The target is a type II secretion system F family protein from Latilactobacillus sakei, possibly a single domain of it.

Target sequence: MYKLRQQAQFYADFLQLLGRLLENGFSLQQAFAFLPIVFPKQRQWLNQVNQALEKGDSLAVSLAHVDFPTDYVGQIELTELQGNLGQCLWHLGQIQSIRQKRRREIRGVLAYPLFLLAFLGA

Starting minibinder sequence: DSDDDDFFDKKERKRELKRELESLVKELKALADKLKDKADNGETSILYRFLSILAEYLEDKLDDDDDDEDFVEDAQELFKVLFKFYNKLERNA

The predicted pose of the binder on its target:
């Protein structure tokens, strides 16, 4: 289903763009004003995160409310204490993007053998 | 049906999408430059900086080879929204 693939790709794009905004001096409040314009399909998801931020929750806590991957949440929490949040987000986005490329490559490598097996089995 | 024909069709479509994204990046940079020249308040300064960062982000996506039609369509719609917003600011300036 495209929704699972779109969600994983969105996580990479979200992390990369948010990381860039923070590295260029945007506050989280400013960043979350623009993110729904860039990602209109995930507007409700982004609004839920922003609502938690407006209550005073950290970014890590806010993402946990929307079931963001636990290993990313933990890394974000650690870097919020250290003050390098933008670099962390950019790095996690690159890792997520590499994971999506590898999943796509593995499916491509397996598609021909699986098609061949299905063809011969028929 | 030939795999070569399908392969060439997919490559040609990816090249077309990449050209469209390159054109969008150029137009975003041009829009940001116009706002930079007119940045005389906090609202236009923030929008100029956001457009510059968005253009750099989309430029990085060009190098990714991972573009699909949905991403390019979303980027084209985003540009239309931002261009309308710029025109509104230009009239009020």
């Amino acid at each position: 289903m495209y929704k699972l693939r779109q969600q994983a790709q969105f996580y990479a794009d979200f992390l990369q763009l948010l990381g860039r905004l923070l590295e260029n001096g945007f506050s989280l409040q400013q960043a979350f004003a623009f993110l729904p314009i860039v990602f209109p399909k995930q507007r409700q998801w982004l609004n839920q995160v922003n609502q938690a931020l407006e209550k005073g929750d950290s970014l890590a806590v806010s993402l946990a409310h929307v079931d963001f991957p636990t290993d990313y949440v933990g890394q974000i929490e650690l870097t919020e204490l250290q003050g390098n949040l933008g670099q962390c987000l950019w790095h996690l986005g690159q890792i997520q993007s590499i994971r999506q490329k590898r999943r796509r490559e593995i499916r491509g490598v397996l598609a021909y053998p699986l098609f061949l097996l299905a063809f011969l089995g028929a | 049906d030939s795999d070569d024909d399908d392969f060439f069709d997919k490559k040609e479509r990816k090249r077309e999408l990449k050209r469209e994204l390159e054109s969008l990046v150029k137009e975003l940079k041009a829009l940001a430059d116009k706002l930079k020249d007119k940045a005389d308040n906090g609202e236009t300064s923030i929008l100029y900086r956001f457009l510059s960062i968005l253009a750099e982000y989309l430029e990085d996506k060009l190098d990714d080879d991972d573009d699909d039609e949905d991403f390019v369509e979303d980027a084209q719609e985003l540009f239309k929204v931002l261009f309308k917003f710029y025109n509104k600011l230009e009239r009020n300036a």

All structures and binding outcomes here are computational predictions, and none has been measured.

## Trial 1

The binder edits R to K at position 49, F to Q at 50, L to M at 54 and L to M at 78 were expected to hurt binding. No reliable pose emerged. In the parent, here the starting design, F50 on helix 2 lay against the target's L21, F26, F34 and V38. Polar glutamine probably suited that greasy patch poorly, though the edits were not separated.

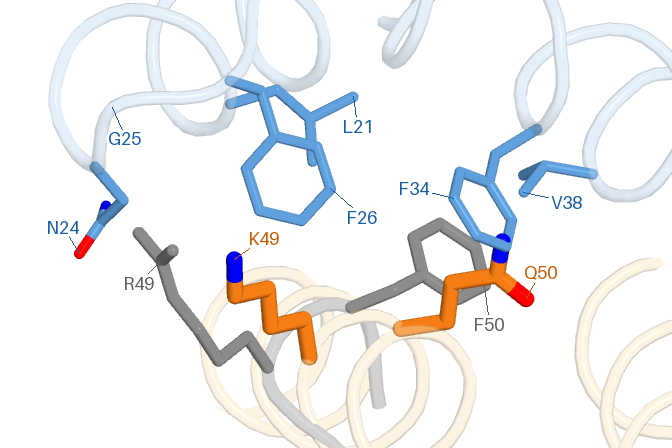
Overlay of F to Q at 50 and R to K at 49 near target L21, N24, F26 and F34, with old side chains gray, new ones orange and target residues blue. Each close-up shows one of several predicted models, with close polar atoms joined by dashes; the text counts only contacts that most of the models share.

## Trial 2

Changing I to F at position 46, F to A at 50 and E to R at 56 was computed to be strongly unfavorable. The complex could not be modelled with confidence. Alanine would leave the hydrophobic patch largely uncovered, while arginine at 56 replaced a salt bridge to target R20 with possible repulsion.

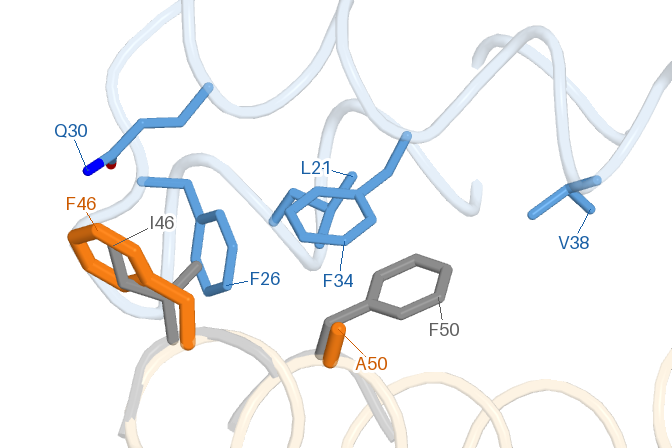
Overlay of I to F at 46 and F to A at 50 near target L21, F26 and F34.

## Trial 3

I to Y at position 46, R to Q at 49, I to L at 53 and D to E at 66 were predicted to be highly deleterious. The pose was again uncertain. The parent's I46, R49 and I53 all touched target F26, so reshaping them together may have spoiled the fit around that ring.

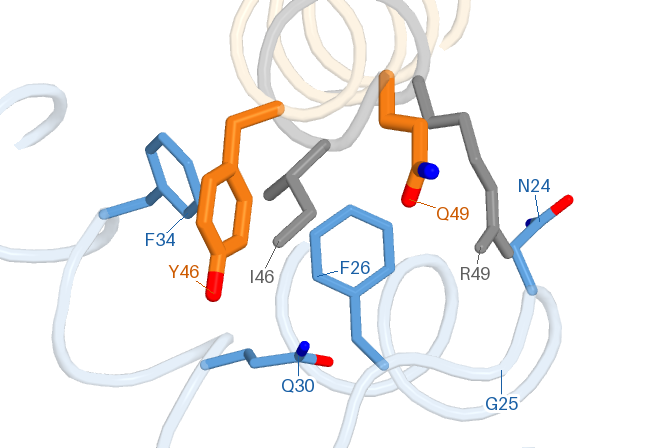
Overlay of I to Y at 46 and R to Q at 49 near target N24, F26 and F34.

## Trial 4

D to K at position 64, D to N at 68 and D to Y at 70 were expected to enhance affinity greatly, and this variant became the parent. The edited residues hardly explained the gain: K64 and Y70 had no stable partner, and loop residue N68 grazed target R104 instead of pairing with R5. Elsewhere, binder Y57 gained a hydrogen bond to target Q16, and binder F71 settled against D13 and V38. Removing acids from a very acidic stretch may have let the binder sit differently.

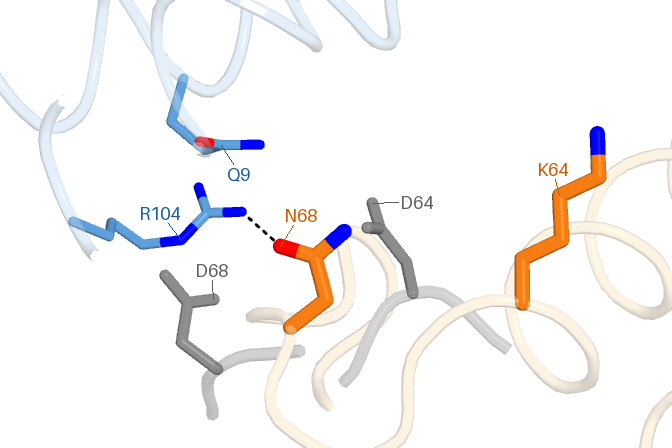
Overlay of D to N at 68 and D to K at 64 with target Q9 and R104.

## Trial 5

Together, E to Q at position 56, Y to E at 57, N to E at 68 and E to Q at 73 were expected to reduce affinity sharply. No dependable pose was found. The parent's Y57 had hydrogen-bonded to target D13 and Q16 while covering L17 and R20. Glutamate lacked the ring and would bring negative charge near D13, a plausible cause. Glutamine at 73 also could not keep the salt bridge to target K41.

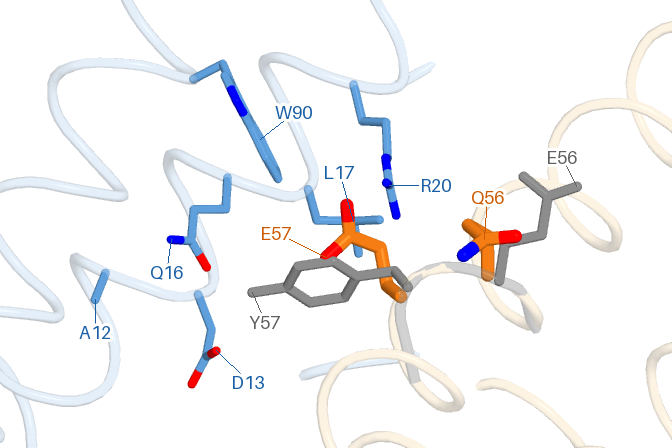
Overlay of Y to E at 57 and E to Q at 56 near target D13, Q16, L17 and R20.

## Trial 6

L to F at position 47, D to N at 74, Q to E at 76 and V to T at 81 were expected to help, and all were carried forward. The larger F47 rested on target F34, which leucine had only brushed. On helix 3, T81 kept valine's contact with target I37, N74 lightly touched P40 and K41, and E76 had no partner. Binder Y70 now lay against the target's F39 and P40 and hydrogen-bonded to the K41 backbone. Better packing on either helix could account for the gain.

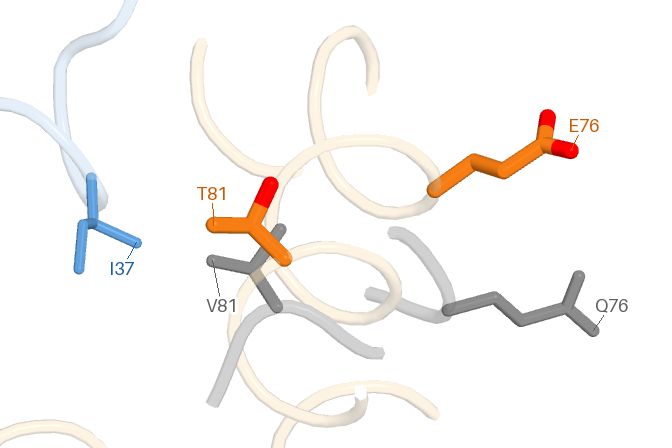
V to T at 81 and Q to E at 76, with target I37.

## Trial 7

The prediction for F to D at position 7, I to V at 53, D to V at 67 and Y to D at 70 was strongly unfavorable. Aspartate at 70 abandoned the target loop from F39 to Q42, probably because it lacked tyrosine's reach and flat surface. Binder D7 lost contact with target F115, V67 gave up a salt bridge to R104, and V53 no longer reached F26. Any of these losses could have contributed.

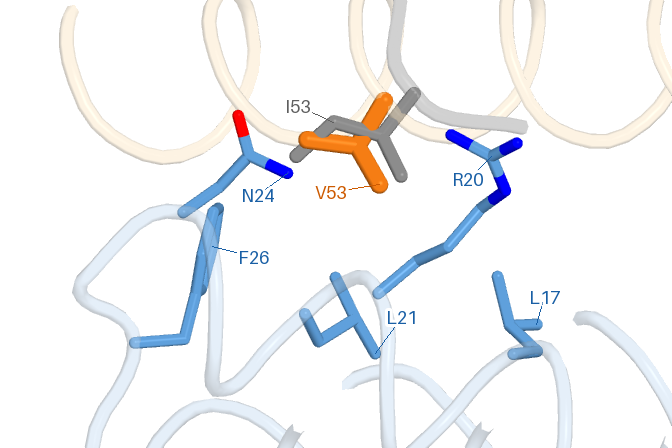
I to V at 53 near target R20, L21, N24 and F26.

## Trial 8

D to N at position 3, I to L at 46, K to R at 64 and N to A at 74 were predicted to be deleterious. Binder L46 added contact with target Q30, and R64 hydrogen-bonded to Q16. However, A74 left the target's P40 and K41, and binder Y70 lost much of its hold on that loop, which may have outweighed the additions.

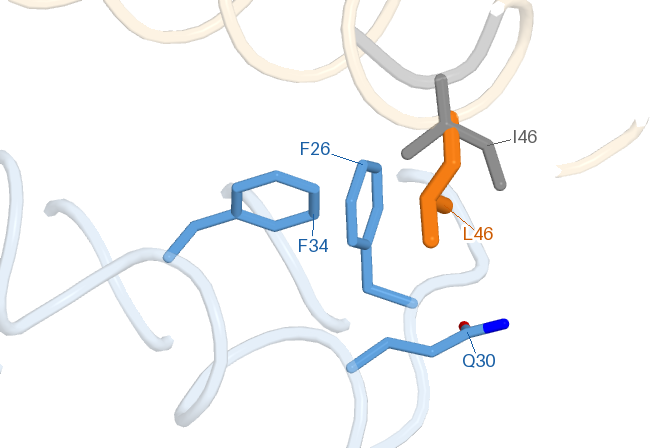
I to L at 46 near target F26, Q30 and F34.

## Trial 9

A large drop in affinity was expected from F to L at position 7, R to P at 49, K to M at 64 and L to I at 82. Binder P49 still touched target F26 but lost the hydrogen bond to the N24 backbone. Proline also lacks a backbone NH and may have distorted helix 2. Meanwhile, binder L7 lost target F115, and I82 only grazed I37.

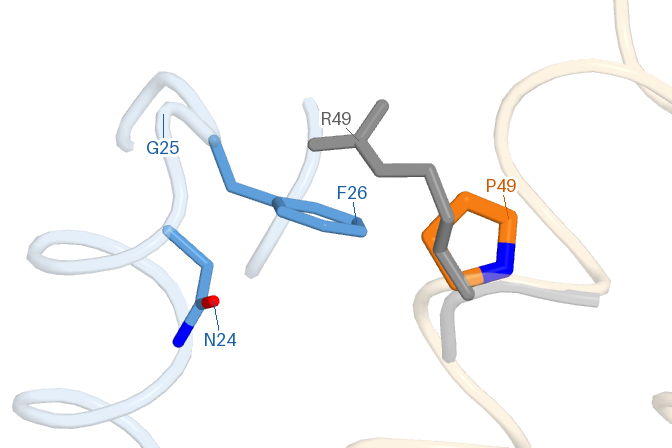
R to P at 49 near target N24, G25 and F26.

## Trial 10

D to S at position 1, R to A at 49 and L to V at 62 were predicted to be neutral, so the parent stayed. Binder positions 1 and 62 made no lasting target contact. Helix-friendly A49 kept touching target F26 without bonding to N24, while binder D66 gained a salt bridge to K101. The N24 bond thus appeared dispensable, suggesting that its loss alone did not explain trial 9.

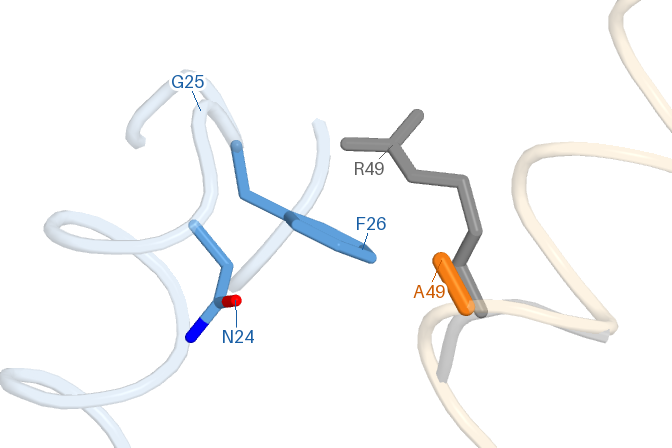
R to A at 49 near target N24, G25 and F26.

## Trial 11

D to S at position 1, S to K at 2, I to V at 53 and F to L at 79 were computed to be favorable, giving a new parent. Of these residues only V53 touched the target, keeping R20, L21 and N24 but losing F26. Binder D66 paired with target K101, as it had without benefit in trial 10, so the contacts left the gain unexplained. Valine was evidently tolerated at 53, which points to the other edits in trial 7.

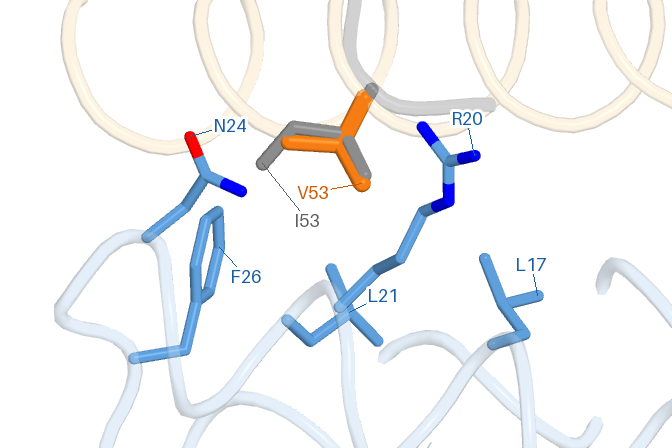
I to V at 53 beside target L17, R20, L21, N24 and F26.

## Trial 12

D to F at position 66, N to T at 68 and F to M at 71 were expected to hurt considerably. Uncharged F66 lost the salt bridge to target K101, and T68 remained out of contact. The parent's F71 had spanned target D13, V38 and F39, whereas methionine kept only F39. A broad, rigid ring may fill this site better than a flexible chain.

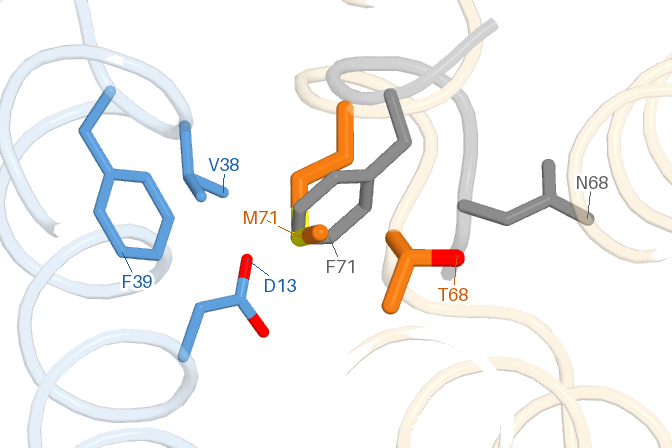
Overlay of F to M at 71 and N to T at 68 with target D13, V38 and F39.

## Trial 13

Y to Q at position 57, Y to Q at 70, F to V at 71 and L to E at 78 were computed to be very unfavorable. The model gave no trustworthy pose. These edits stripped aromatic rings from both contacting helices and put a charge where leucine had met target I37, probably removing too much nonpolar surface.

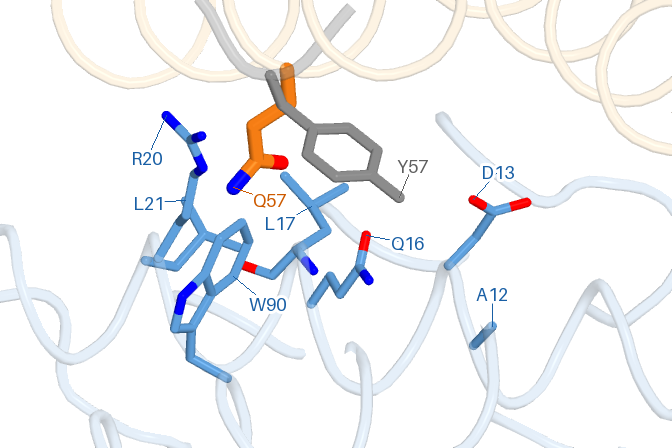
Overlay of Y to Q at 57 near target D13, Q16, L17 and R20.

## Trial 14

R to M at position 49, K to R at 61, F to M at 71 and E to Q at 73 were expected to reduce affinity. Binder R61 preserved the salt bridge to target D13, and M49 stayed on F26 without the N24 bond. The likelier costs were M71 losing target D13 and neutral Q73 giving up the salt bridge to K41. Binder Y57 also lost its bond to target Q16.

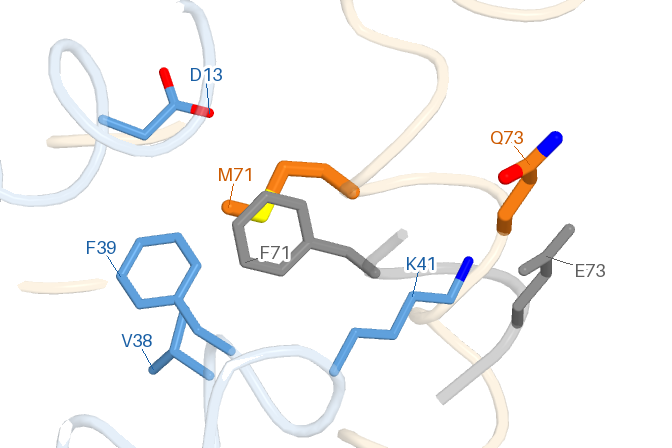
F to M at 71 and E to Q at 73 near target D13, V38, F39 and K41.

## Trial 15

Y to V at position 57, Y to F at 70, N to Q at 74 and F to Q at 85 were predicted to be markedly deleterious. Binder V57 still touched target L17 and R20 but could not hydrogen-bond to D13 or Q16. Binder F70 touched target Q9 and F39, losing the bonds to K41 and Q42, while Q74 only skimmed the loop. Both tyrosine hydroxyls may matter, although binder D60 and E77 also lost their salt bridges.

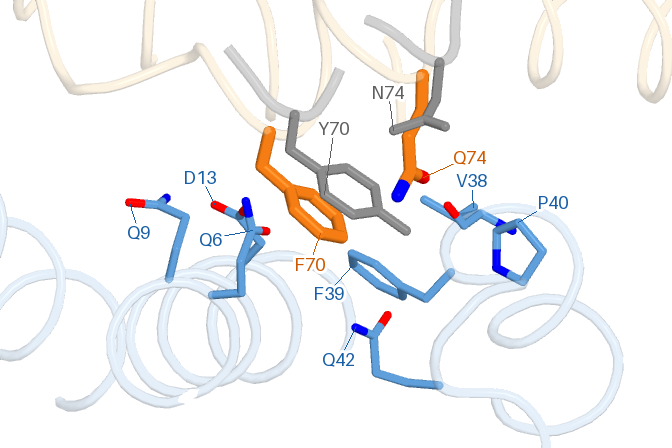
Overlay of Y to F at 70 and N to Q at 74 near target Q9, F39, P40 and Q42.

## Trial 16

For D to A at position 4, D to F at 66 and F to M at 71, the computed effect was strongly unfavorable. Binder position 4 stayed off the target, F66 again lost target K101, and M71 barely reached D13. Binder Y57 and Y70 each lost hydrogen bonding too. Every variant with M71 ranked below its parent, and the drop was larger with F66, though neither edit was tested alone.

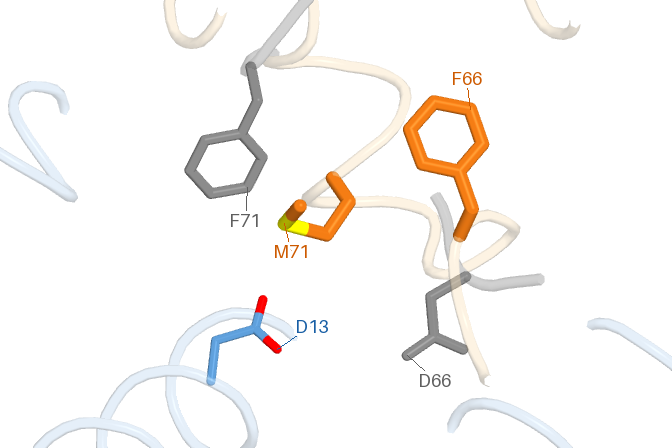
Overlay of F to M at 71 and D to F at 66 with target D13.

## The design and its target

The best design came from trial 11 and combined the edits of trials 4, 6 and 11. Its interface was modelled confidently and was predicted to be far better than the starting one.

Final sequence: SKDDDDFFDKKERKRELKRELESLVKELKALADKLKDKADNGETSIFYRFLSVLAEYLEDKLDKDDDNEYFVENAEELLKTLFKFYNKLERNA

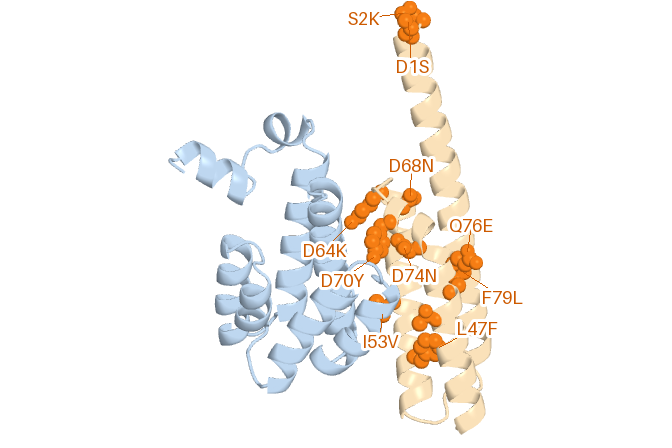
The final complex, with target pale blue, binder pale orange and side chains that differ from the start as orange spheres.

On binder helix 2, the predictions favor hydrophobic side chains at 46, 47, 50, 53 and 54, especially F50, over the target's L21, F26, F34 and V38. They favor tyrosine at 57, whose ring and hydroxyl suit the mixed surface of target D13, Q16, L17 and R20. On helix 3, they favor Y70 and N74 along the target's F39 to Q42 loop, F71 against V38 and F39, and leucines at 78 and 82 on I37.

Around this core, the preferred design matches charges: binder D60, K61, D66, E73 and E77 meet target R20, D13, K101, K41 and R43, respectively. Since edits always came in groups, each assignment remains an inference. The predictions argue against small or polar replacements for the central aromatics, methionine at 71, proline within helix 2, and removing the acids at 66 and 73.